# Fitting a minibinder to a DUF4159 protein

A phenylalanine in a surface loop, followed directly by a tyrosine and a proline, is the landmark of this site. It belongs to our target, a DUF4159 domain-containing protein from Hyphomicrobiales. Every structure and every effect on binding described here comes from computation, with no experiment behind it.

Target sequence: MALGAAALAPPPARAEEPPANRPNGIESALVTRLAYVITGDAAVDEASRAGLTGLTQMLAARTALEPGEPAGIDPTKDELAFYPLIYWPIAPSRPQPAEAAIRRIDAFMRNGGTVLFDTRDGLVARPGAAPTPEALYLRKMLATLEVPELEPVPPDHVLTKAFYLVDSFPGRFGGGQTWVEALPPAGEGAERRPARAGDGVSPIIITGNDLAAAWAIGRRGEPLYPVVGGDQRQREMAFRGGVNIVMYTLTGNYKADQVHVPALLERLGQ

Starting minibinder: MIRFKLTPEELKEFKEIYEELKEKIKEARETGDSENAANIAILLRAAMRIAFRLGPEFFEEFKEFLR

The binder has 67 residues and three helices. Its second helix runs across the site, passing the target's Phe82, with the other helices and the N-terminal loop adding contacts around it. A script chooses substitutions in the binder, and each candidate is compared with the parent sequence, the best design up to that point.

## 1. Ile2 to Gln, Leu43 to Trp

Honestly, this mutant looks like a wash for predicted binding. Leu43, in the second helix, lies against the target's Val261, Leu264, Leu265 and Leu268, while the bulkier Trp keeps only Leu268. Gln2 lets go of the target's Lys161 and Ala162. The binder shifts and finds other nonpolar contacts, which may offset the losses. The parent sequence stays.

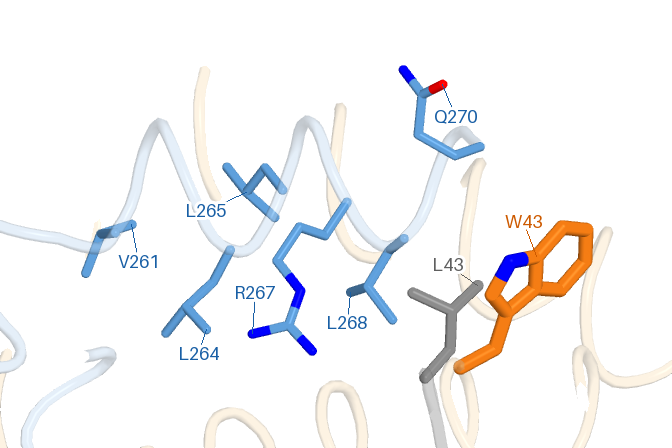
Leu43 to Trp near the target's Val261, Leu264, Leu265 and Leu268, with the old side chain gray, the new one orange and target residues blue. These views use one predicted model apiece and draw its polar contacts as dashes; the text goes by what most predictions agree on, which may be fewer bonds.

## 2. Arg49 to Pro, Arg53 to Met

The model suggests that this pair leaves affinity about where it was, so neither is kept. Pro49 trades a salt bridge to the target's Asp257 and a hydrogen bond to its Gly112 backbone for packing on Leu250 and Thr251. Met53 still touches the target's Tyr254 but loses the bond to Thr251. These second-helix arginines apparently contribute less than their polar contacts imply.

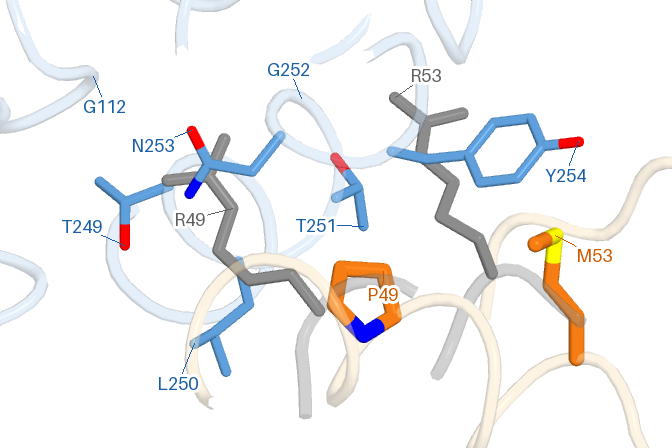
Arg49 to Pro and Arg53 to Met beside the target's Gly112, Leu250, Thr251 and Tyr254.

## 3. Arg29 to Asn, Ile40 to Pro, Phe52 to Trp

This variant shows sharply reduced predicted binding and is dropped. The model cannot place it reliably. In the parent sequence, Arg29 pairs with the target's Glu27, Ile40 touches its Ile26, and Phe52 rests on its Met247 and Thr251. Proline may disrupt the second helix, though a lost charge or an oversized ring could also matter.

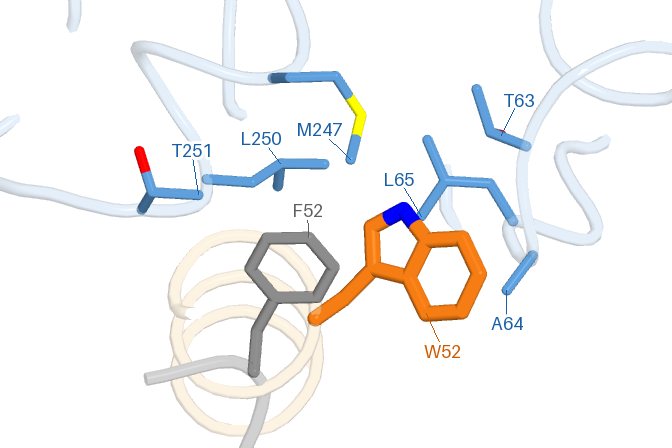
Phe52 to Trp, laid onto the earlier pose, near the target's Met247, Leu250 and Thr251.

## 4. Leu44 to Arg, Arg49 to Ala, Ile50 to Leu

These second-helix substitutions yield a much tighter predicted binder, which becomes the parent sequence. Leu44 touches only the target's Leu30. Arg keeps that contact, reaches Val31 and hydrogen-bonds to Thr32, its long carbon stem and polar tip suiting this mixed surface. Ala49 gives up the old arginine's polar contacts, and position 50 makes no consistent contact before or after. Arg44 is an appealing explanation, but its share is not isolated.

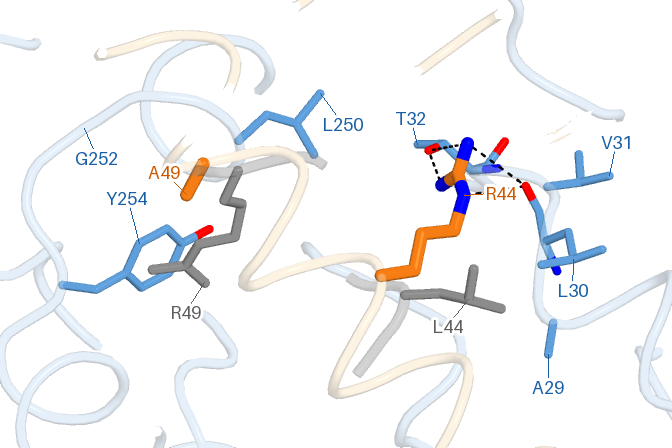
Leu44 to Arg and Arg49 to Ala with the target's Leu30, Val31, Thr32, Leu250 and Tyr254.

## 5. Glu20 to Lys, Ala37 to Val

Swapping in this pair is expected to weaken binding, and the parent sequence stands. Lys20, in the first helix, loses the glutamate's contact with the target's Leu265. Val37 meets the target's Gly25 and Phe82 just as Ala does, but the binder's Ile40 and Ala41 both lose the target's Ala29. The branched side chain may prop the second helix away.

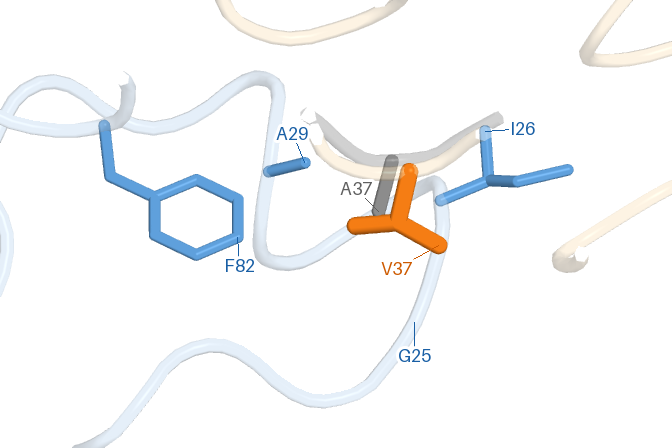
Ala37 to Val among the target's Gly25, Ile26, Ala29 and Phe82.

## 6. Ile40 to Val, Ala41 to Pro, Arg44 to Lys

This mutant looks like a big step backward in the model, which finds no convincing placement for it. Ile40 and Ala41 normally cover the target's Ala29 and nearby residues, and Arg44 bonds to its Thr32. Val is shorter, Pro lacks the backbone hydrogen a helix needs, and Lys offers fewer hydrogen-bond donors. Any could contribute, and none is kept.

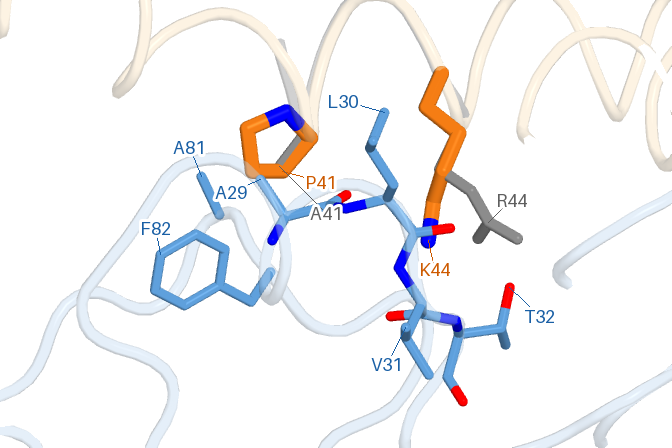
Ala41 to Pro and Arg44 to Lys, laid onto the earlier pose, near the target's Ala29, Thr32 and Phe82.

## 7. Ile17 to Val, Arg44 to Pro, Lys63 to Arg

The model suggests that these leave affinity far lower, with no dependable bound structure, so they are discarded. Ile17 only grazes the target's Val261, and Arg63 preserves the charge that pairs with its Glu66. Pro44 is the likeliest cause, since it removes the side chain reaching the target's Thr32 and probably bends the second helix.

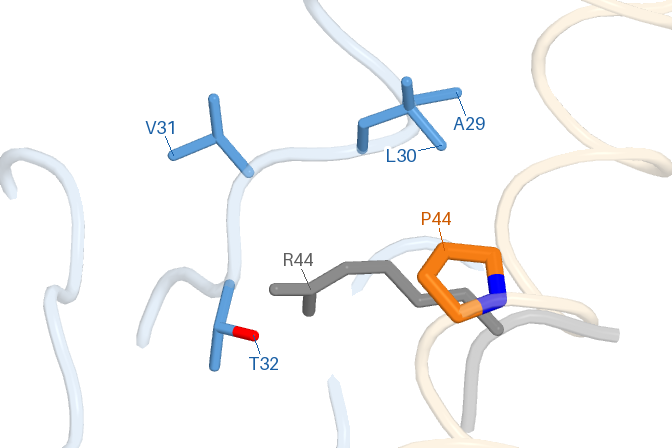
Arg44 to Pro beside the target's Ala29, Leu30, Val31 and Thr32.

## 8. Met1 to Gln, Ala37 to Pro, Arg67 to Lys

This variant shows greatly reduced predicted binding and is set aside. Gln1 keeps the target's Phe163 and adds a backbone hydrogen bond to it, while Pro37 still meets the target's Gly25 and Phe82. The clear loss is the C-terminal salt bridge to the target's Glu66, which Lys67 scarcely reaches. The contacts do not account for so large a drop.

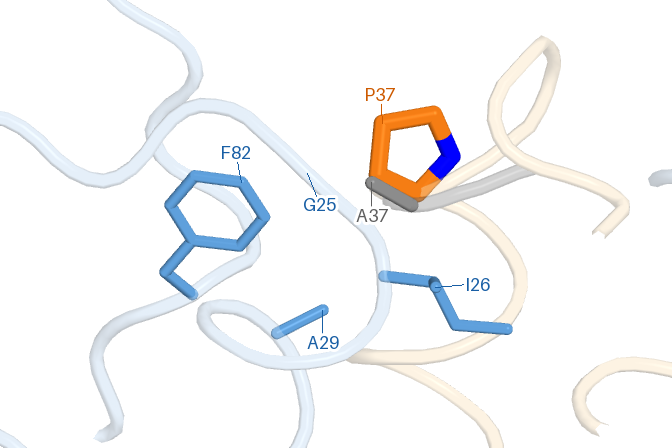
Ala37 to Pro against the target's Gly25, Ile26, Ala29 and Phe82.

## 9. Leu21 to Lys, Ala37 to Gly, Ala49 to Gly

Together these yield a far looser predicted binder, and the parent sequence stays. Lys21, in the first helix, abandons the target's Val261 and Leu265 for a salt bridge with Asp257, and the binder shifts. Without a methyl group, Gly37 only brushes the target's Gly25 and Phe82. Position 49 makes little contact either way, but the glycines may loosen the second helix.

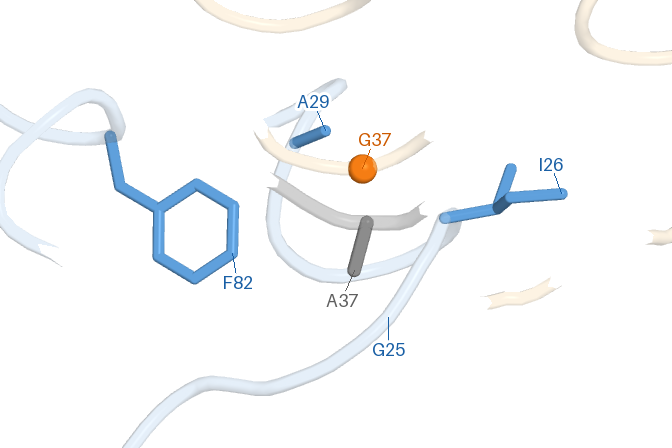
Ala37 to Gly near the target's Gly25, Ile26, Ala29 and Phe82.

## 10. Glu10 to Asp, Asp33 to Ser, Arg53 to His

Swapping in these residues should leave an about equally good binder, according to the model, so none is adopted. The shorter Asp10 loses a salt bridge to the target's Arg196, and loop position 33 still just skims its Ile26. His53 replaces glancing contacts with a hydrogen bond to the target's Thr251 backbone and packing on Tyr254. Gains and losses may cancel.

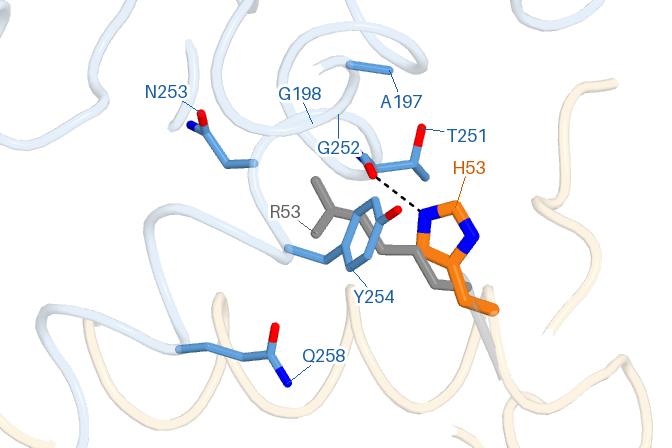
Arg53 to His beside the target's Thr251, Gly252 and Tyr254.

## 11. Ile2 to Glu, Asp33 to Asn

Honestly, this mutant looks like a major step backward for predicted binding, and it is dropped. Glu2 loses the isoleucine's packing on the target's Lys161 and forms no steady salt bridge in return. Asn33 remains marginal at the target's Ile26, and the binder shifts. Since Gln2 loses the same packing in candidate 1 without a net penalty, that loss alone is a poor explanation.

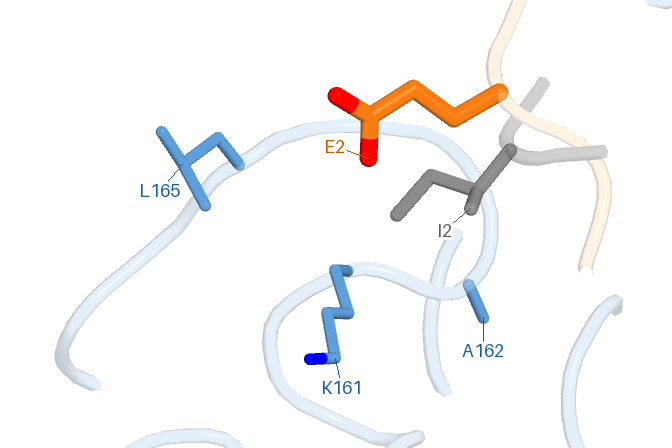
Ile2 to Glu near the target's Lys161, Ala162 and Leu165.

## 12. Phe52 to Ile, Glu60 to Lys

The model suggests that this pair raises affinity, making it the new parent sequence. Ile52 keeps the target's Leu250 and Thr251 but releases Met247, which the binder's Met1 now touches. Lys60, in the third helix, loses a faint contact with the target's Ala64. A smaller hydrophobic residue at 52 may let its neighbours settle, although the charge reversal could also contribute.

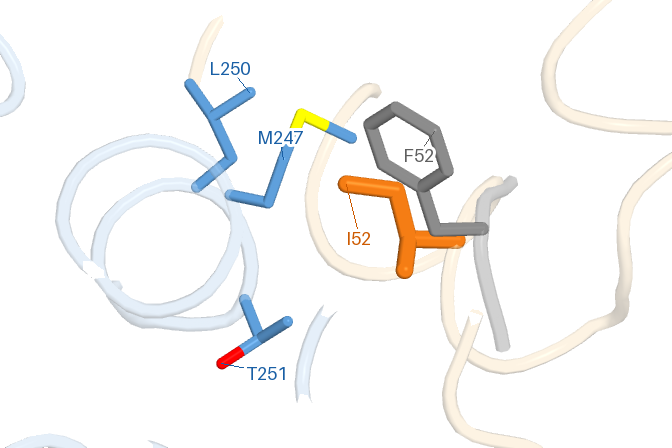
Phe52 to Ile beside the target's Met247, Leu250 and Thr251.

## 13. Ala41 to Gln, Leu66 to Val

This variant shows much poorer predicted binding, has no trustworthy placement and is not kept. Ala41 sits directly against the target's Phe82, where there is probably little room for a long, polar Gln. Val66 also shortens a third-helix side chain that touches the target's Leu30, so crowding is only one possible cause.

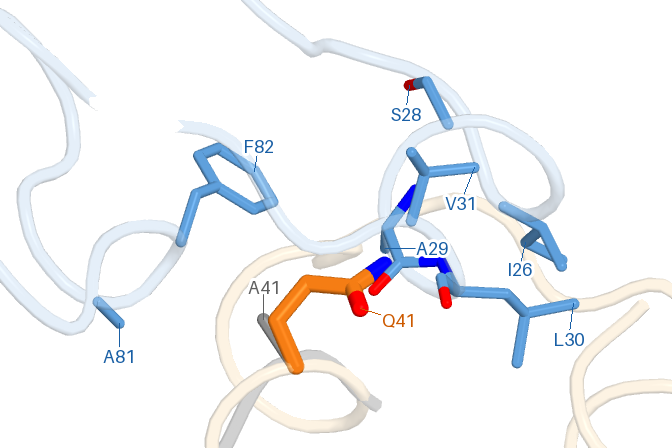
Ala41 to Gln, laid onto the earlier pose, among the target's Ala29, Ala81 and Phe82.

## 14. Glu20 to Ala, Arg45 to Phe, Phe59 to Val

Applied together, these yield a far looser predicted binder that the model cannot position with confidence. Ala20 shortens a side chain touching the target's Leu265, and Phe45 cannot make the arginine's hydrogen bond to the target's Ala81 backbone. Val59 removes a third-helix ring spanning the target's Ala64, Leu65 and Met247. The effects cannot be separated here, and the parent sequence stands.

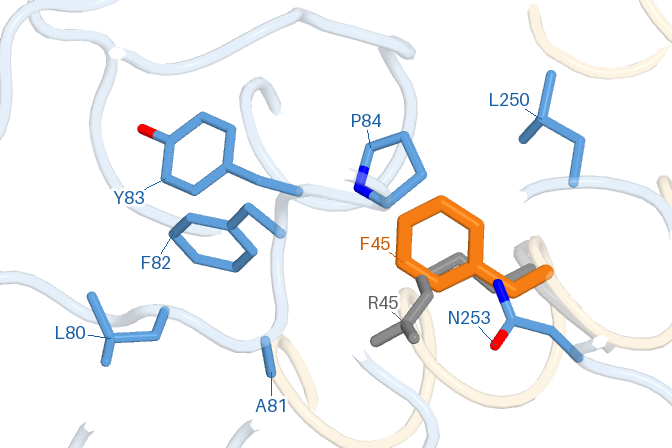
Arg45 to Phe near the target's Ala81, Phe82, Tyr83 and Pro84.

## 15. Ile2 to Trp, Arg29 to Lys, Arg44 to Val

Swapping in these residues is predicted to leave a weaker binder, so they are dropped. In this parent sequence, Arg44 hydrogen-bonds to the backbone of the target's Ala29, Val31 and Phe82, which the short, nonpolar Val cannot do. Lys29 loses the salt bridge to the target's Glu27. Trp2 retains the target's Lys161 and Ala162 but not Val158. The missing polar contacts plausibly explain the decline.

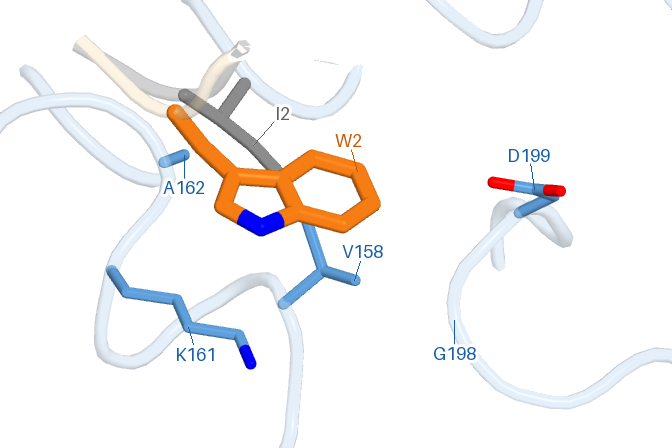
Ile2 to Trp beside the target's Val158, Lys161 and Ala162.

## 16. Met1 to Leu, Arg45 to Phe, Lys63 to Gln

This mutant looks like an improvement in the model and becomes the parent sequence. Phe45 exchanges the hydrogen bond to the target's Ala81 for packing on Phe82, Tyr83, Pro84 and Leu250, a nonpolar patch well suited to a ring. Gln63 replaces the salt bridge to the target's Glu66 with a bond to its backbone and also touches Leu65. Leu1 keeps only its packing on the target's Phe163.

Credit is shared, but Phe45 can evidently be accommodated. That points toward Val59 or Ala20 as the trouble in candidate 14.

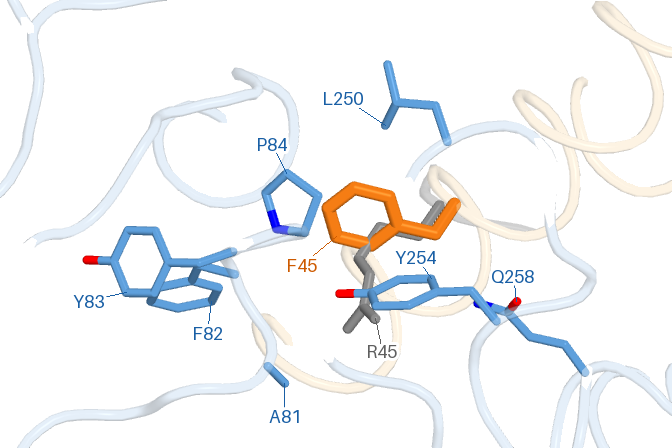
Arg45 to Phe with the target's Phe82, Tyr83, Pro84 and Leu250.

## 17. Leu21 to Thr, Arg44 to Leu, Phe59 to Ile

The model suggests that these leave affinity far lower, and they are discarded. Leu44 keeps the target's Leu30 but forfeits the arginine's hydrogen bonds. Thr21 no longer reaches the target's Val261, nor Ile59 its Met247. Contacts thin out on all three helices, which probably adds up to the large loss.

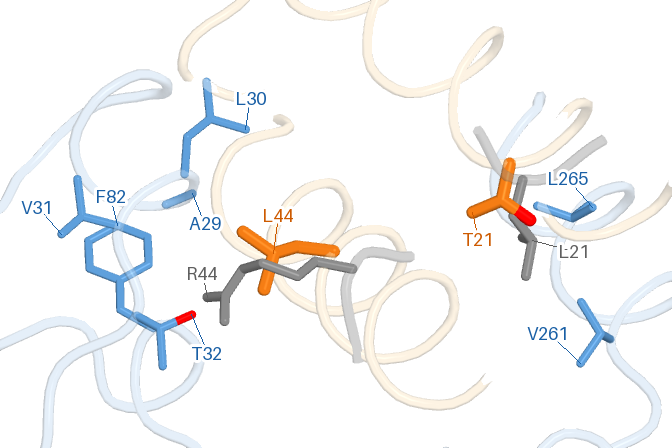
Arg44 to Leu and Leu21 to Thr with the target's Leu30, Thr32, Phe82, Val261 and Leu265.

## What this target wants

The best design is candidate 16, which also carries the substitutions from candidates 4 and 12. It is predicted to bind far better than the starting design, with a confidently modelled interface.

Final sequence: LIRFKLTPEELKEFKEIYEELKEKIKEARETGDSENAANIAILRFAAMALAIRLGPEFFKEFQEFLR

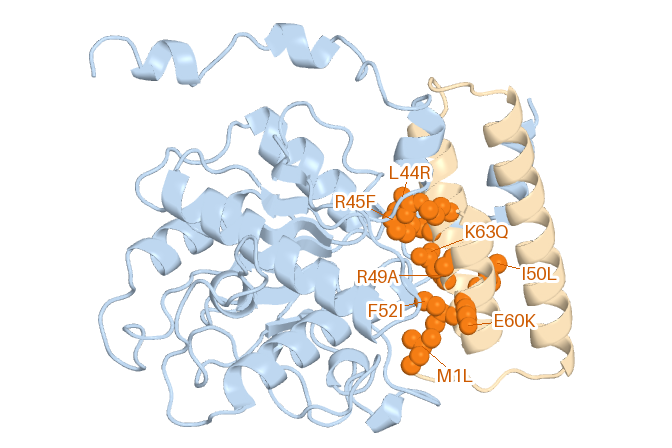
The final complex, with the target pale blue, the binder pale orange and side chains that differ from the start as orange spheres.

Because substitutions always come in groups, lessons about single positions are inferences. The predictions favor an interface centred on the binder's second helix. Alanines at 37 and 41 fit closely against the target's Phe82. Arg44 supplies hydrogen bonds to the target's Thr32 and nearby backbone, and every candidate replacing it fares worse. Phe45 and Ile52 offer nonpolar surfaces to the patch running from the target's Tyr83 and Pro84 to Leu250 and Thr251.

Around that centre, the predictions favor hydrophobic bulk: Leu21 against the target's Val261 and Leu265, and Phe59 across its Ala64, Leu65 and Met247. Arg29 and Arg67 complement the target's Glu27 and Glu66, while the arginines at 49 and 53 seem replaceable.

The predictions argue against proline at binder positions 37, 40, 41 and 44, anything larger or smaller than alanine at 37, a long side chain at 41, polar residues at 21 and smaller ones at 59.